# A minibinder against a spore coat protein U domain

The target was a Spore coat protein U domain-containing protein from Alphaproteobacteria.

Target sequence: MQLSKVAALALIASCPSLLSVSRAAAVSECSISGTLADWGENSTADIDLTSGGSCQLPIKIRGTVSGSDISQKPSHGKLKRLNLSTFEYKAKAKYKGSDTFAIKATGQGPTASGTSVITVHATIK

Starting binder sequence: SLEIEIKKNYVEVRVNGQTFRFYKEDGYFTADEVEDFVSRVLKRVKSPLVILGVNAFIEGNEIVYNLWFDDGRTVMLVKPLPQ

Co-folded model of the target and the binder:
């Protein structure tokens, strides 16, 4: 283990970087809950958002994601893939009620490999 | 606040004014290594936050990591593949 404490103030201040810089992003337009699954297992997630709102949906299965796609399109919104592990659902304006869609993901984790279908149930208010 | 970055040869976590780094000469950090390091830092500083998992994928010449925590937040980190 290489855990180092560094007094950060002077050492980090002026690094011009040819590197990608990462930052934390928060999903602010919806609440998400659901059960965790492993590769090869199907799971569900529940989201709660307002009409016309958007929800970013990361694939929360540990390991390497090797593929993903939309396996069931929503009826009252739009679903698009932002990248291999992240999708975005946008509910139709003025619609209040429920919607259902699904994402199919393939990957390799510490304990299993395979394909998982994540079914998402949206409550739109 | 918690800040996480991945640089050429290290993963960096900044929390409570402290900076922690995990160095790896080849610059290849697995999802499990990122998760383990972040978990150890959070425990070291006695943060109530718990990391629940990390996954990764390659897109073009970059590796993308997604981290998720028990308070529902997610973090995405992007790093060029090592040469």
């Amino acid at each position: 283990m290489q855990l180092s404490k560094v007094a950060a103030l002077a050492l980090i201040a002026s690094c011009p970087s040819l590197l990608s810089v990462s930052r934390a992003a928060a999903v602010s337009e919806c609440s998400i809950s659901g059960t965790l699954a492993d590769w090869g297992e199907n799971s569900t997630a529940d989201i709660d958002l307002t009409s016309g709102g958007s929800c970013q949906l990361p694939i929360k299965i540990r390991g390497t994601v090797s593929g993903s796609d939309i396996s069931q399109k929503p009826s009252h919104g739009k679903l698009k893939r932002l990248n291999l592990s992240t999708f975005e659902y946008k509910a139709k304006a003025k619609y209040k009620g429920s919607d259902t869609f699904a994402i199919k993901a393939t990957g390799q984790g510490p304990t299993a490999s395979g394909t998982s279908v994540i079914t998402v149930h949206a409550t739109i208010k | 606040s918690l800040e996480i970055e991945i640089k050429k040869n290290y993963v960096e976590v900044r929390v409570n004014g402290q900076t922690f780094r995990f160095y790896k000469e080849d610059g290849y950090f697995t999802a499990d290594e990122v998760e383990d390091f972040v978990s150890r830092v959070l425990k070291r500083v006695k943060s109530p936050l718990v990391i629940l998992g990390v996954n990764a994928f390659i897109e073009g010449n970059e590796i993308v990591y997604n981290l998720w925590f028990d308070d529902g937040r997610t973090v995405m980190l992007v790093k060029p593949l090592p040469q």

Every structure and every verdict on binding here came from computation, not measurement.

## Strand 4 and the target's loops

Trial 1 gave the binder glutamine in place of Arg44 and leucine in place of Phe57, and once these were in the sequence, predicted affinity was lower. Phe57, on strand 4, had rested against target Val65, Asn83, Leu84 and Ser85. The smaller leucine lost Asn83, and new contacts from binder Glu59 and Met76 in the shifted pose apparently did not compensate. Position 44, on the helix, had no lasting contact either way.

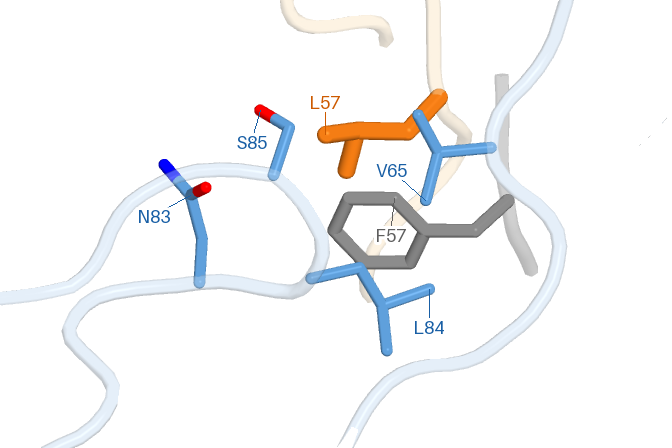
Leucine (orange) in place of Phe57 (gray), with target Val65, Asn83, Leu84 and Ser85 in blue. In every panel, a dashed line is a polar contact in that particular model; some don't hold up in repeat predictions, and the text doesn't count them.

With glycine in place of Ala56, methionine in place of Glu59 and lysine in place of Pro80, the binder's modelled hold loosened in trial 2. Glycine kept the backbone hydrogen bonds to target Gly63 and Val65, though its flexibility may have unsettled strand 4. Met59 lost a faint contact with target Asn83 and Leu84, and position 80 stayed unengaged.

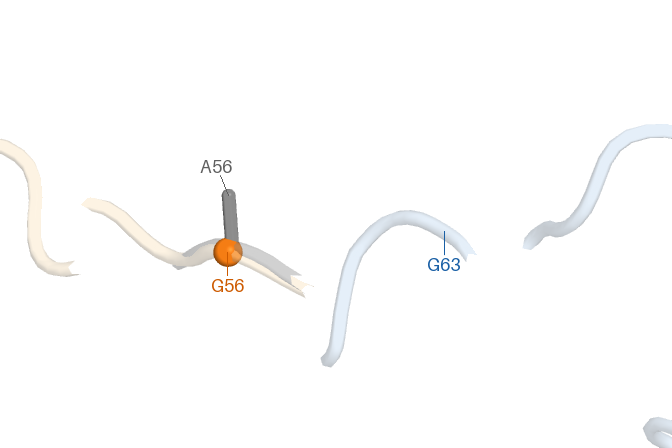
Glycine in place of Ala56, beside target Gly63.

## Strands 5 and 6

Trial 3 put tyrosine in place of Thr19 and valine in place of Trp68, and the model suggested that affinity was left far lower. No reliable pose emerged. Thr19 had made no lasting contact, whereas Trp68, on strand 5, had covered target Lys60, Ile61 and Arg62. A broad ring suits the long carbon stems of lysine and arginine, so its removal was the likelier cause.

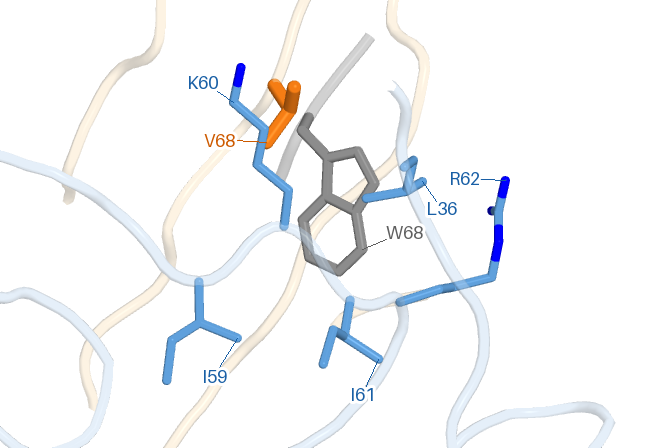
Valine in place of Trp68, with target Leu36 and Ile59 through Arg62.

Once trial 4 had set glutamate in place of both Arg14 and Val54, and tyrosine in place of Trp68, the binder was predicted to grip far more loosely than the running best. Again the pose was too uncertain to read. Val54 had paired its backbone with target Gly63, while Arg14 had lain outside the interface. The smaller ring, the new charges or both could have been responsible.

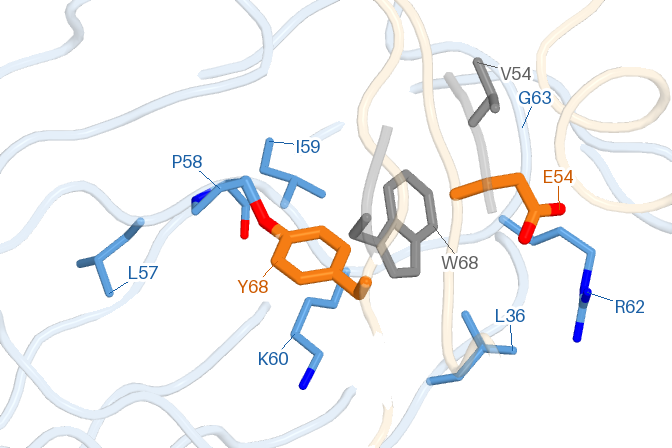
Tyrosine in place of Trp68 and glutamate in place of Val54, with target residues including Lys60, Arg62 and Gly63.

In comparison to the running best, the trial 5 binder, carrying alanine in place of Glu59 and phenylalanine in place of Val78, showed a computed loss of affinity. Phe78, on strand 6, reached target Arg23, while Ala59 gave up only a glancing contact. Binder Glu35 and Leu52 also added contacts with target Arg62, so the contacts did not explain the loss.

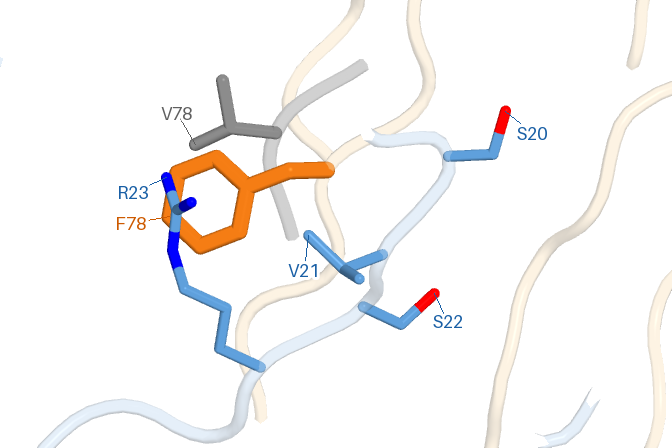
Phenylalanine in place of Val78, with target Ser20 through Arg23.

## The target's stretch from Pro58 to Val65

When the binder carried tyrosine in place of Arg40 and glutamine in place of Ala56, in trial 6, its predicted affinity rose. Gln56 preserved the backbone pairing with target Gly63 and Val65, and its longer side chain lay against target Thr64 and hydrogen-bonded to it. Tyr40, on the helix, found no partner, making glutamine the more plausible contributor, although neither was tested alone. Both swaps entered the running best.

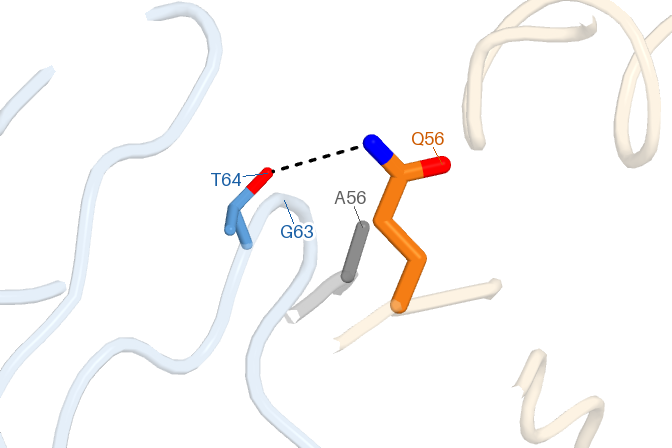
Glutamine in place of Ala56, with target Gly63 and Thr64.

Once glutamine in place of Asn55 and valine in place of Thr74 were in the sequence, in trial 7, expected affinity was much lower. Asn55 had hydrogen-bonded to the backbone of target Ile59 and Ile61 while nestling against Arg62, Gly63 and Val65. Glutamine kept those bonds and added another to target Ser85, but lost Arg62 and Gly63, suggesting that its extra length spoiled the fit. Val74 lost a light touch on target Pro58 and Lys60.

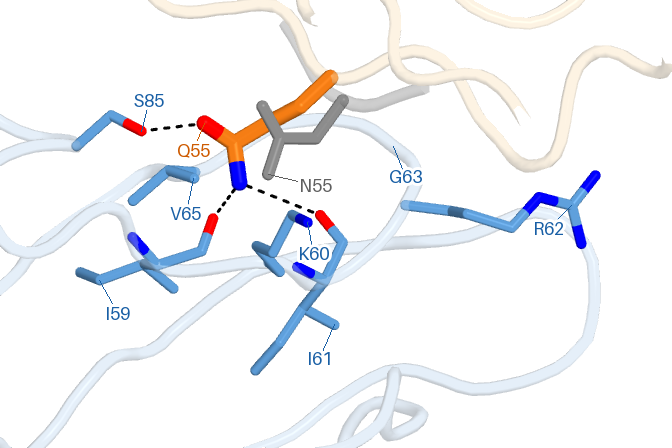
Glutamine in place of Asn55, with target Ile59 through Gly63, Val65 and Ser85.

With glutamate in place of Ile6, isoleucine in place of Tyr40 and asparagine in place of Thr74, the predicted hold loosened sharply in trial 8. Asn74 settled against target Pro58, but binder Asn66 lost its hydrogen bond to target Ser85. Positions 6 and 40 had no regular target contact, though a charge replacing hydrophobic Ile6 on strand 1 may have disturbed the binder's own fold.

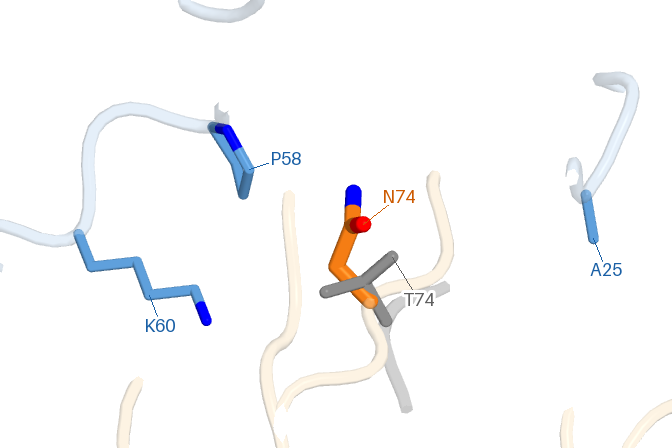
Asparagine in place of Thr74, with target Ala25, Pro58 and Lys60.

## Around target Arg81, Leu84 and Ser85

For trial 9, the model suggested that methionine in place of Thr19 and valine in place of Phe57 left affinity lower than before. Val57 still met target Leu84 and Ser85 but no longer Val65 or Asn83, and position 19 stayed out of contact. As with leucine, a smaller hydrophobic group seemed to give up surface without offering a hydrogen bond in return.

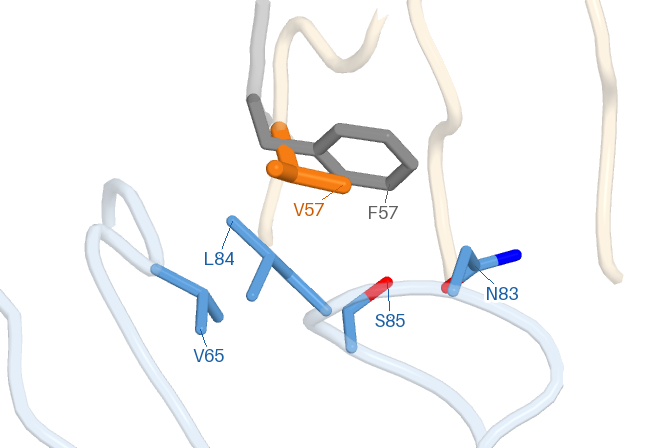
Valine in place of Phe57, with target Val65 and Asn83 through Ser85.

Once trial 10 had put isoleucine in place of Thr19, arginine in place of Lys43 and threonine in place of Val64, the binder was expected to grip more tightly than the running best. None of these residues consistently touched the target. The pose moved, however, and binder Glu59 gained a salt bridge with target Arg81 and a hydrogen bond to the backbone of target Leu84. The benefit was presumably indirect, and all three swaps were carried forward.

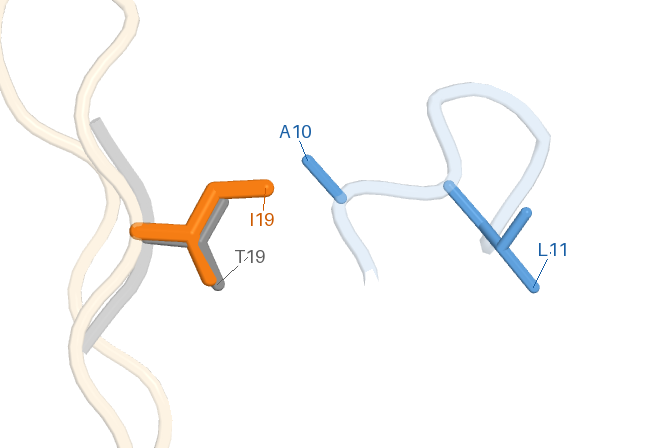
Isoleucine in place of Thr19, with target Ala10 and Leu11, the old binder overlaid on the new pose.

Compared with this running best, the trial 11 binder, carrying glutamate in place of Ala31 and tryptophan in place of Phe57, showed a predicted loss of affinity. Glu31 still leaned on target Gly63, and tryptophan met the same residues as phenylalanine. Elsewhere, binder Glu59 lost its salt bridge and Asn66 its bond to target Ser85, perhaps because a bulkier side chain displaced the binder.

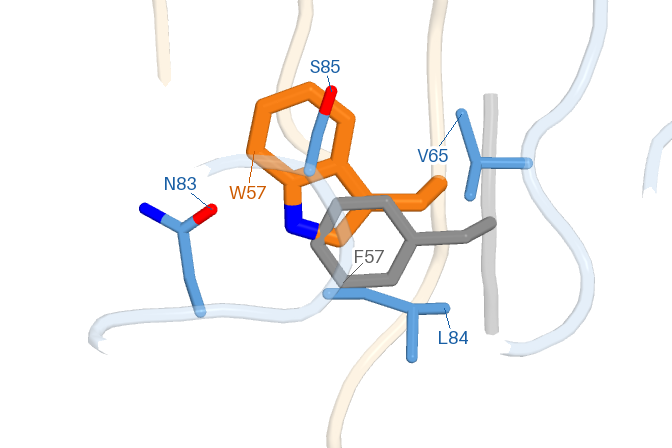
Tryptophan in place of Phe57, with target Val65 and Asn83 through Ser85.

When the binder carried glutamate in place of Lys7 and serine in place of Phe57, in trial 12, its computed affinity rose. Serine stayed against target Val65 and Leu84 and hydrogen-bonded to Ser85, which none of the larger residues tried there had done. Its small size may also have let strand 5 approach: binder Thr64 now met target Asn83, and binder Asn66 reached target Pro58 and the backbone of Ser85. Glu7 only grazed target Leu18 and Leu19, but its share could not be separated out. Both swaps joined the running best.

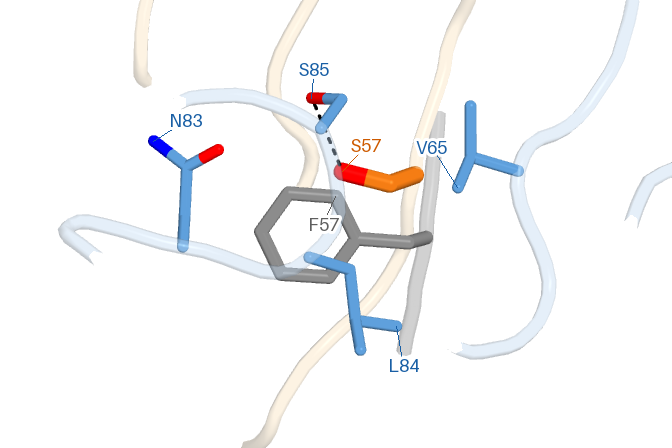
Serine in place of Phe57, with target Val65 and Asn83 through Ser85.

Once histidine in place of Glu5 and leucine in place of Glu59 were in the sequence, in trial 13, predicted affinity was about unchanged. His5 lost contact with target Val21. Leu59 stayed against target Leu84 but gave up the hydrogen bond there and the salt bridge with target Arg81, suggesting that neither was essential. The swaps were not kept.

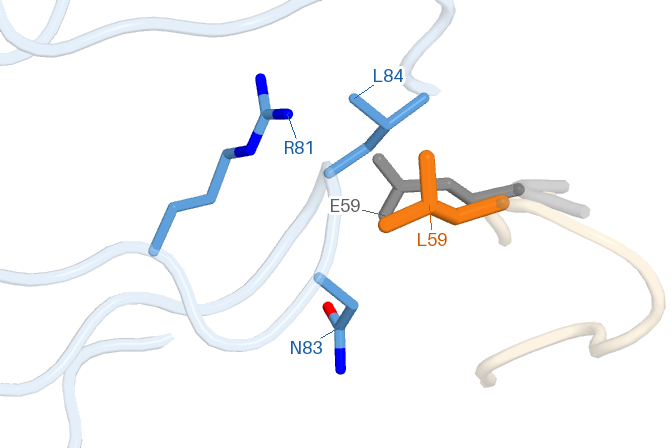
Leucine in place of Glu59, with target Arg81, Asn83 and Leu84.

## The binder's sheet and the target's Ile59 to Gly63 loop

With alanine in place of Glu5, isoleucine in place of Asn55 and leucine in place of Thr74, the modelled hold loosened in trial 14. Ile55 touched target Trp39, Ile59, Ile61, Val65 and Ser85, but a hydrocarbon side chain cannot hydrogen-bond to the loop's backbone, which was probably costly. Binder Gln56 also slipped off target Thr64. Ala5 traded target Val21 for a brush with Ser22, and Leu74 remained on target Pro58.

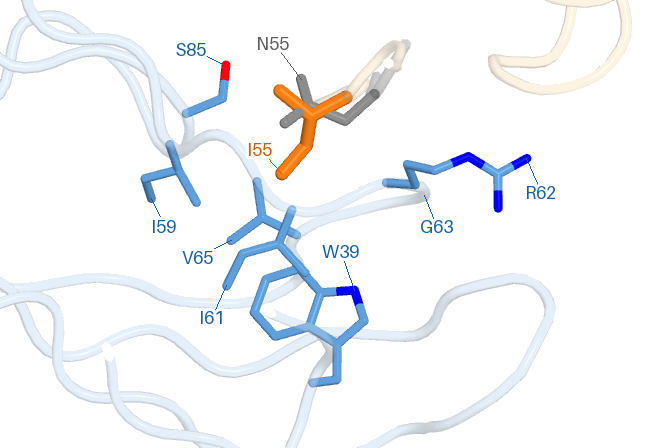
Isoleucine in place of Asn55, with target residues including Trp39, Ile59, Ile61 and Val65.

In trial 15, the model suggested that glutamate in place of Val54 and threonine in place of Ile58 left affinity far lower than before. Yet Glu54 kept the backbone bond to target Gly63 and gained a salt bridge with Arg62, while position 58 still just skimmed target Leu84. Binder Gln56 lost its contact with target Thr64, but that hardly explained so large a drop. Making two hydrophobic residues polar may have destabilized strand 4.

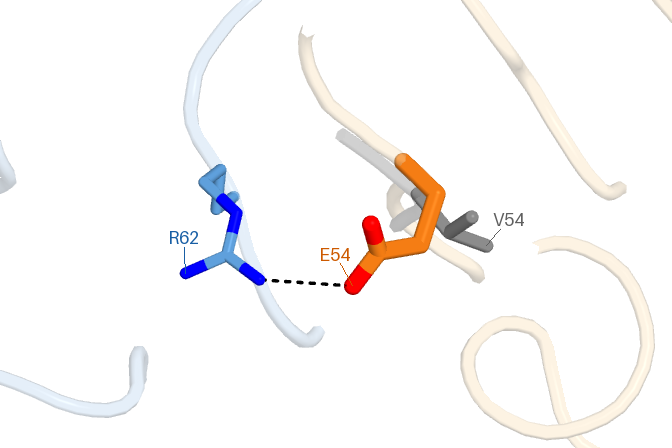
Glutamate in place of Val54, beside target Arg62.

Once trial 16 had set arginine in place of Glu59 and phenylalanine in place of Trp68, the binder was predicted to grip more loosely than the running best. Arg59 brought a positive charge close to target Arg81, where the salt bridge had been. Phe68 kept target Lys60 but exchanged Ile61 and Arg62 for Leu36 and Pro58. Both repulsion and poorer coverage of the loop were plausible causes.

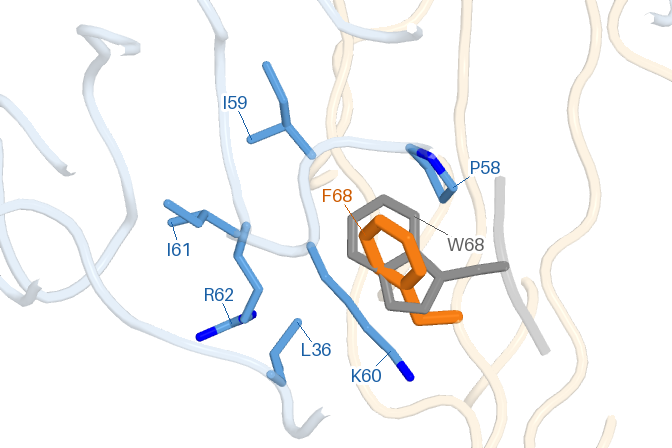
Phenylalanine in place of Trp68, with target Leu36 and Pro58 through Arg62.

In comparison to the running best, the trial 17 binder, carrying alanine in place of both Glu5 and Asn55, and leucine in place of Lys79, showed a loss of computed affinity. Ala55 made only faint contact with the target loop and lost the hydrogen bonds to its backbone, again pointing to the value of asparagine. Positions 5 and 79 also lost their contacts around target Val21.

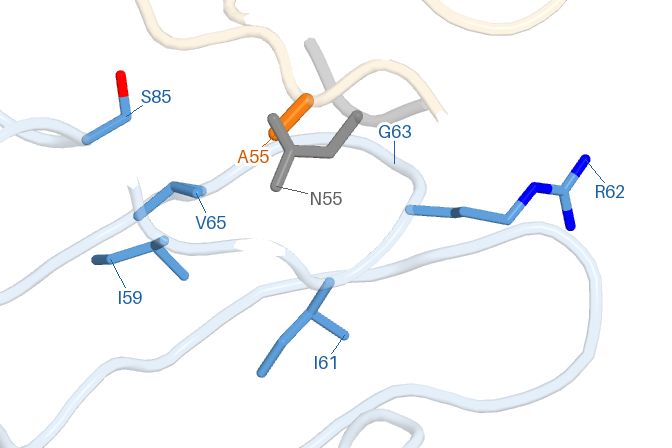
Alanine in place of Asn55, with target residues including Ile59, Ile61, Gly63 and Val65.

When the binder carried asparagine in place of both Gln56 and Ser57, and glutamine in place of Met76, in trial 18, its expected affinity fell. Asn56 kept the backbone pairing but hydrogen-bonded to target Thr64 instead of lying against it, and Gln76 made the same exchange at target Thr86. Asn57 reproduced serine's contacts, while binder Asn66 lost its bonds to target Thr86 and the backbone of Ser85. The new hydrogen bonds apparently did not repay these losses.

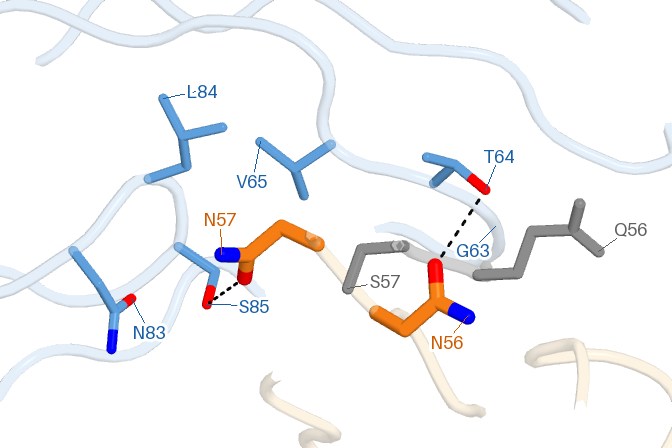
Asparagine in place of both Ser57 and Gln56, with target Gly63 through Val65 and Asn83 through Ser85.

## The whole interface

The best design overall came from trial 12 and differed from the start by Glu7, Ile19, Tyr40, Arg43, Gln56, Ser57 and Thr64. It was predicted to bind far better than the starting binder, and its interface was modelled with confidence.

Final binder sequence: SLEIEIEKNYVEVRVNGQIFRFYKEDGYFTADEVEDFVSYVLRRVKSPLVILGVNQSIEGNEITYNLWFDDGRTVMLVKPLPQ

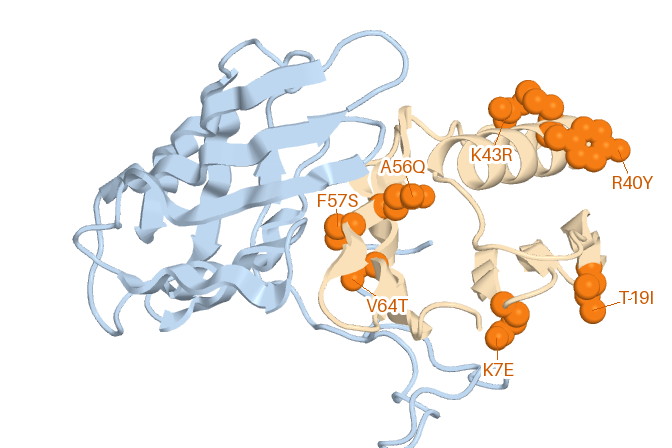
The final complex, with the target pale blue, the binder pale orange and the side chains that differ from the start as orange spheres.

The predictions favored a binder whose strand 4 paired its backbone, at positions 54 and 56, with target Gly63 and Val65. Along that strand they favored a short amide, asparagine, at 55 to bond with the target loop, glutamine at 56 to lie against target Thr64, and a small polar serine at 57 facing target Ser85. On strand 5 they favored the broad ring of Trp68 over target Lys60 through Arg62, with Asn66 bonding to target Ser85 and Thr86. Binder Glu35 and Glu59 met target Arg62 and Arg81 respectively, although leucine appeared tolerable at 59, and binder Thr74 and Met76 rested on target Pro58 and Thr86.

Because swaps always came in groups, each preference remained an inference. With that caution, the predictions argued against smaller residues at binder position 68, replacing Asn55, glycine or asparagine at 56, hydrophobic groups at 57, glutamate at 54, and a positive charge facing target Arg81.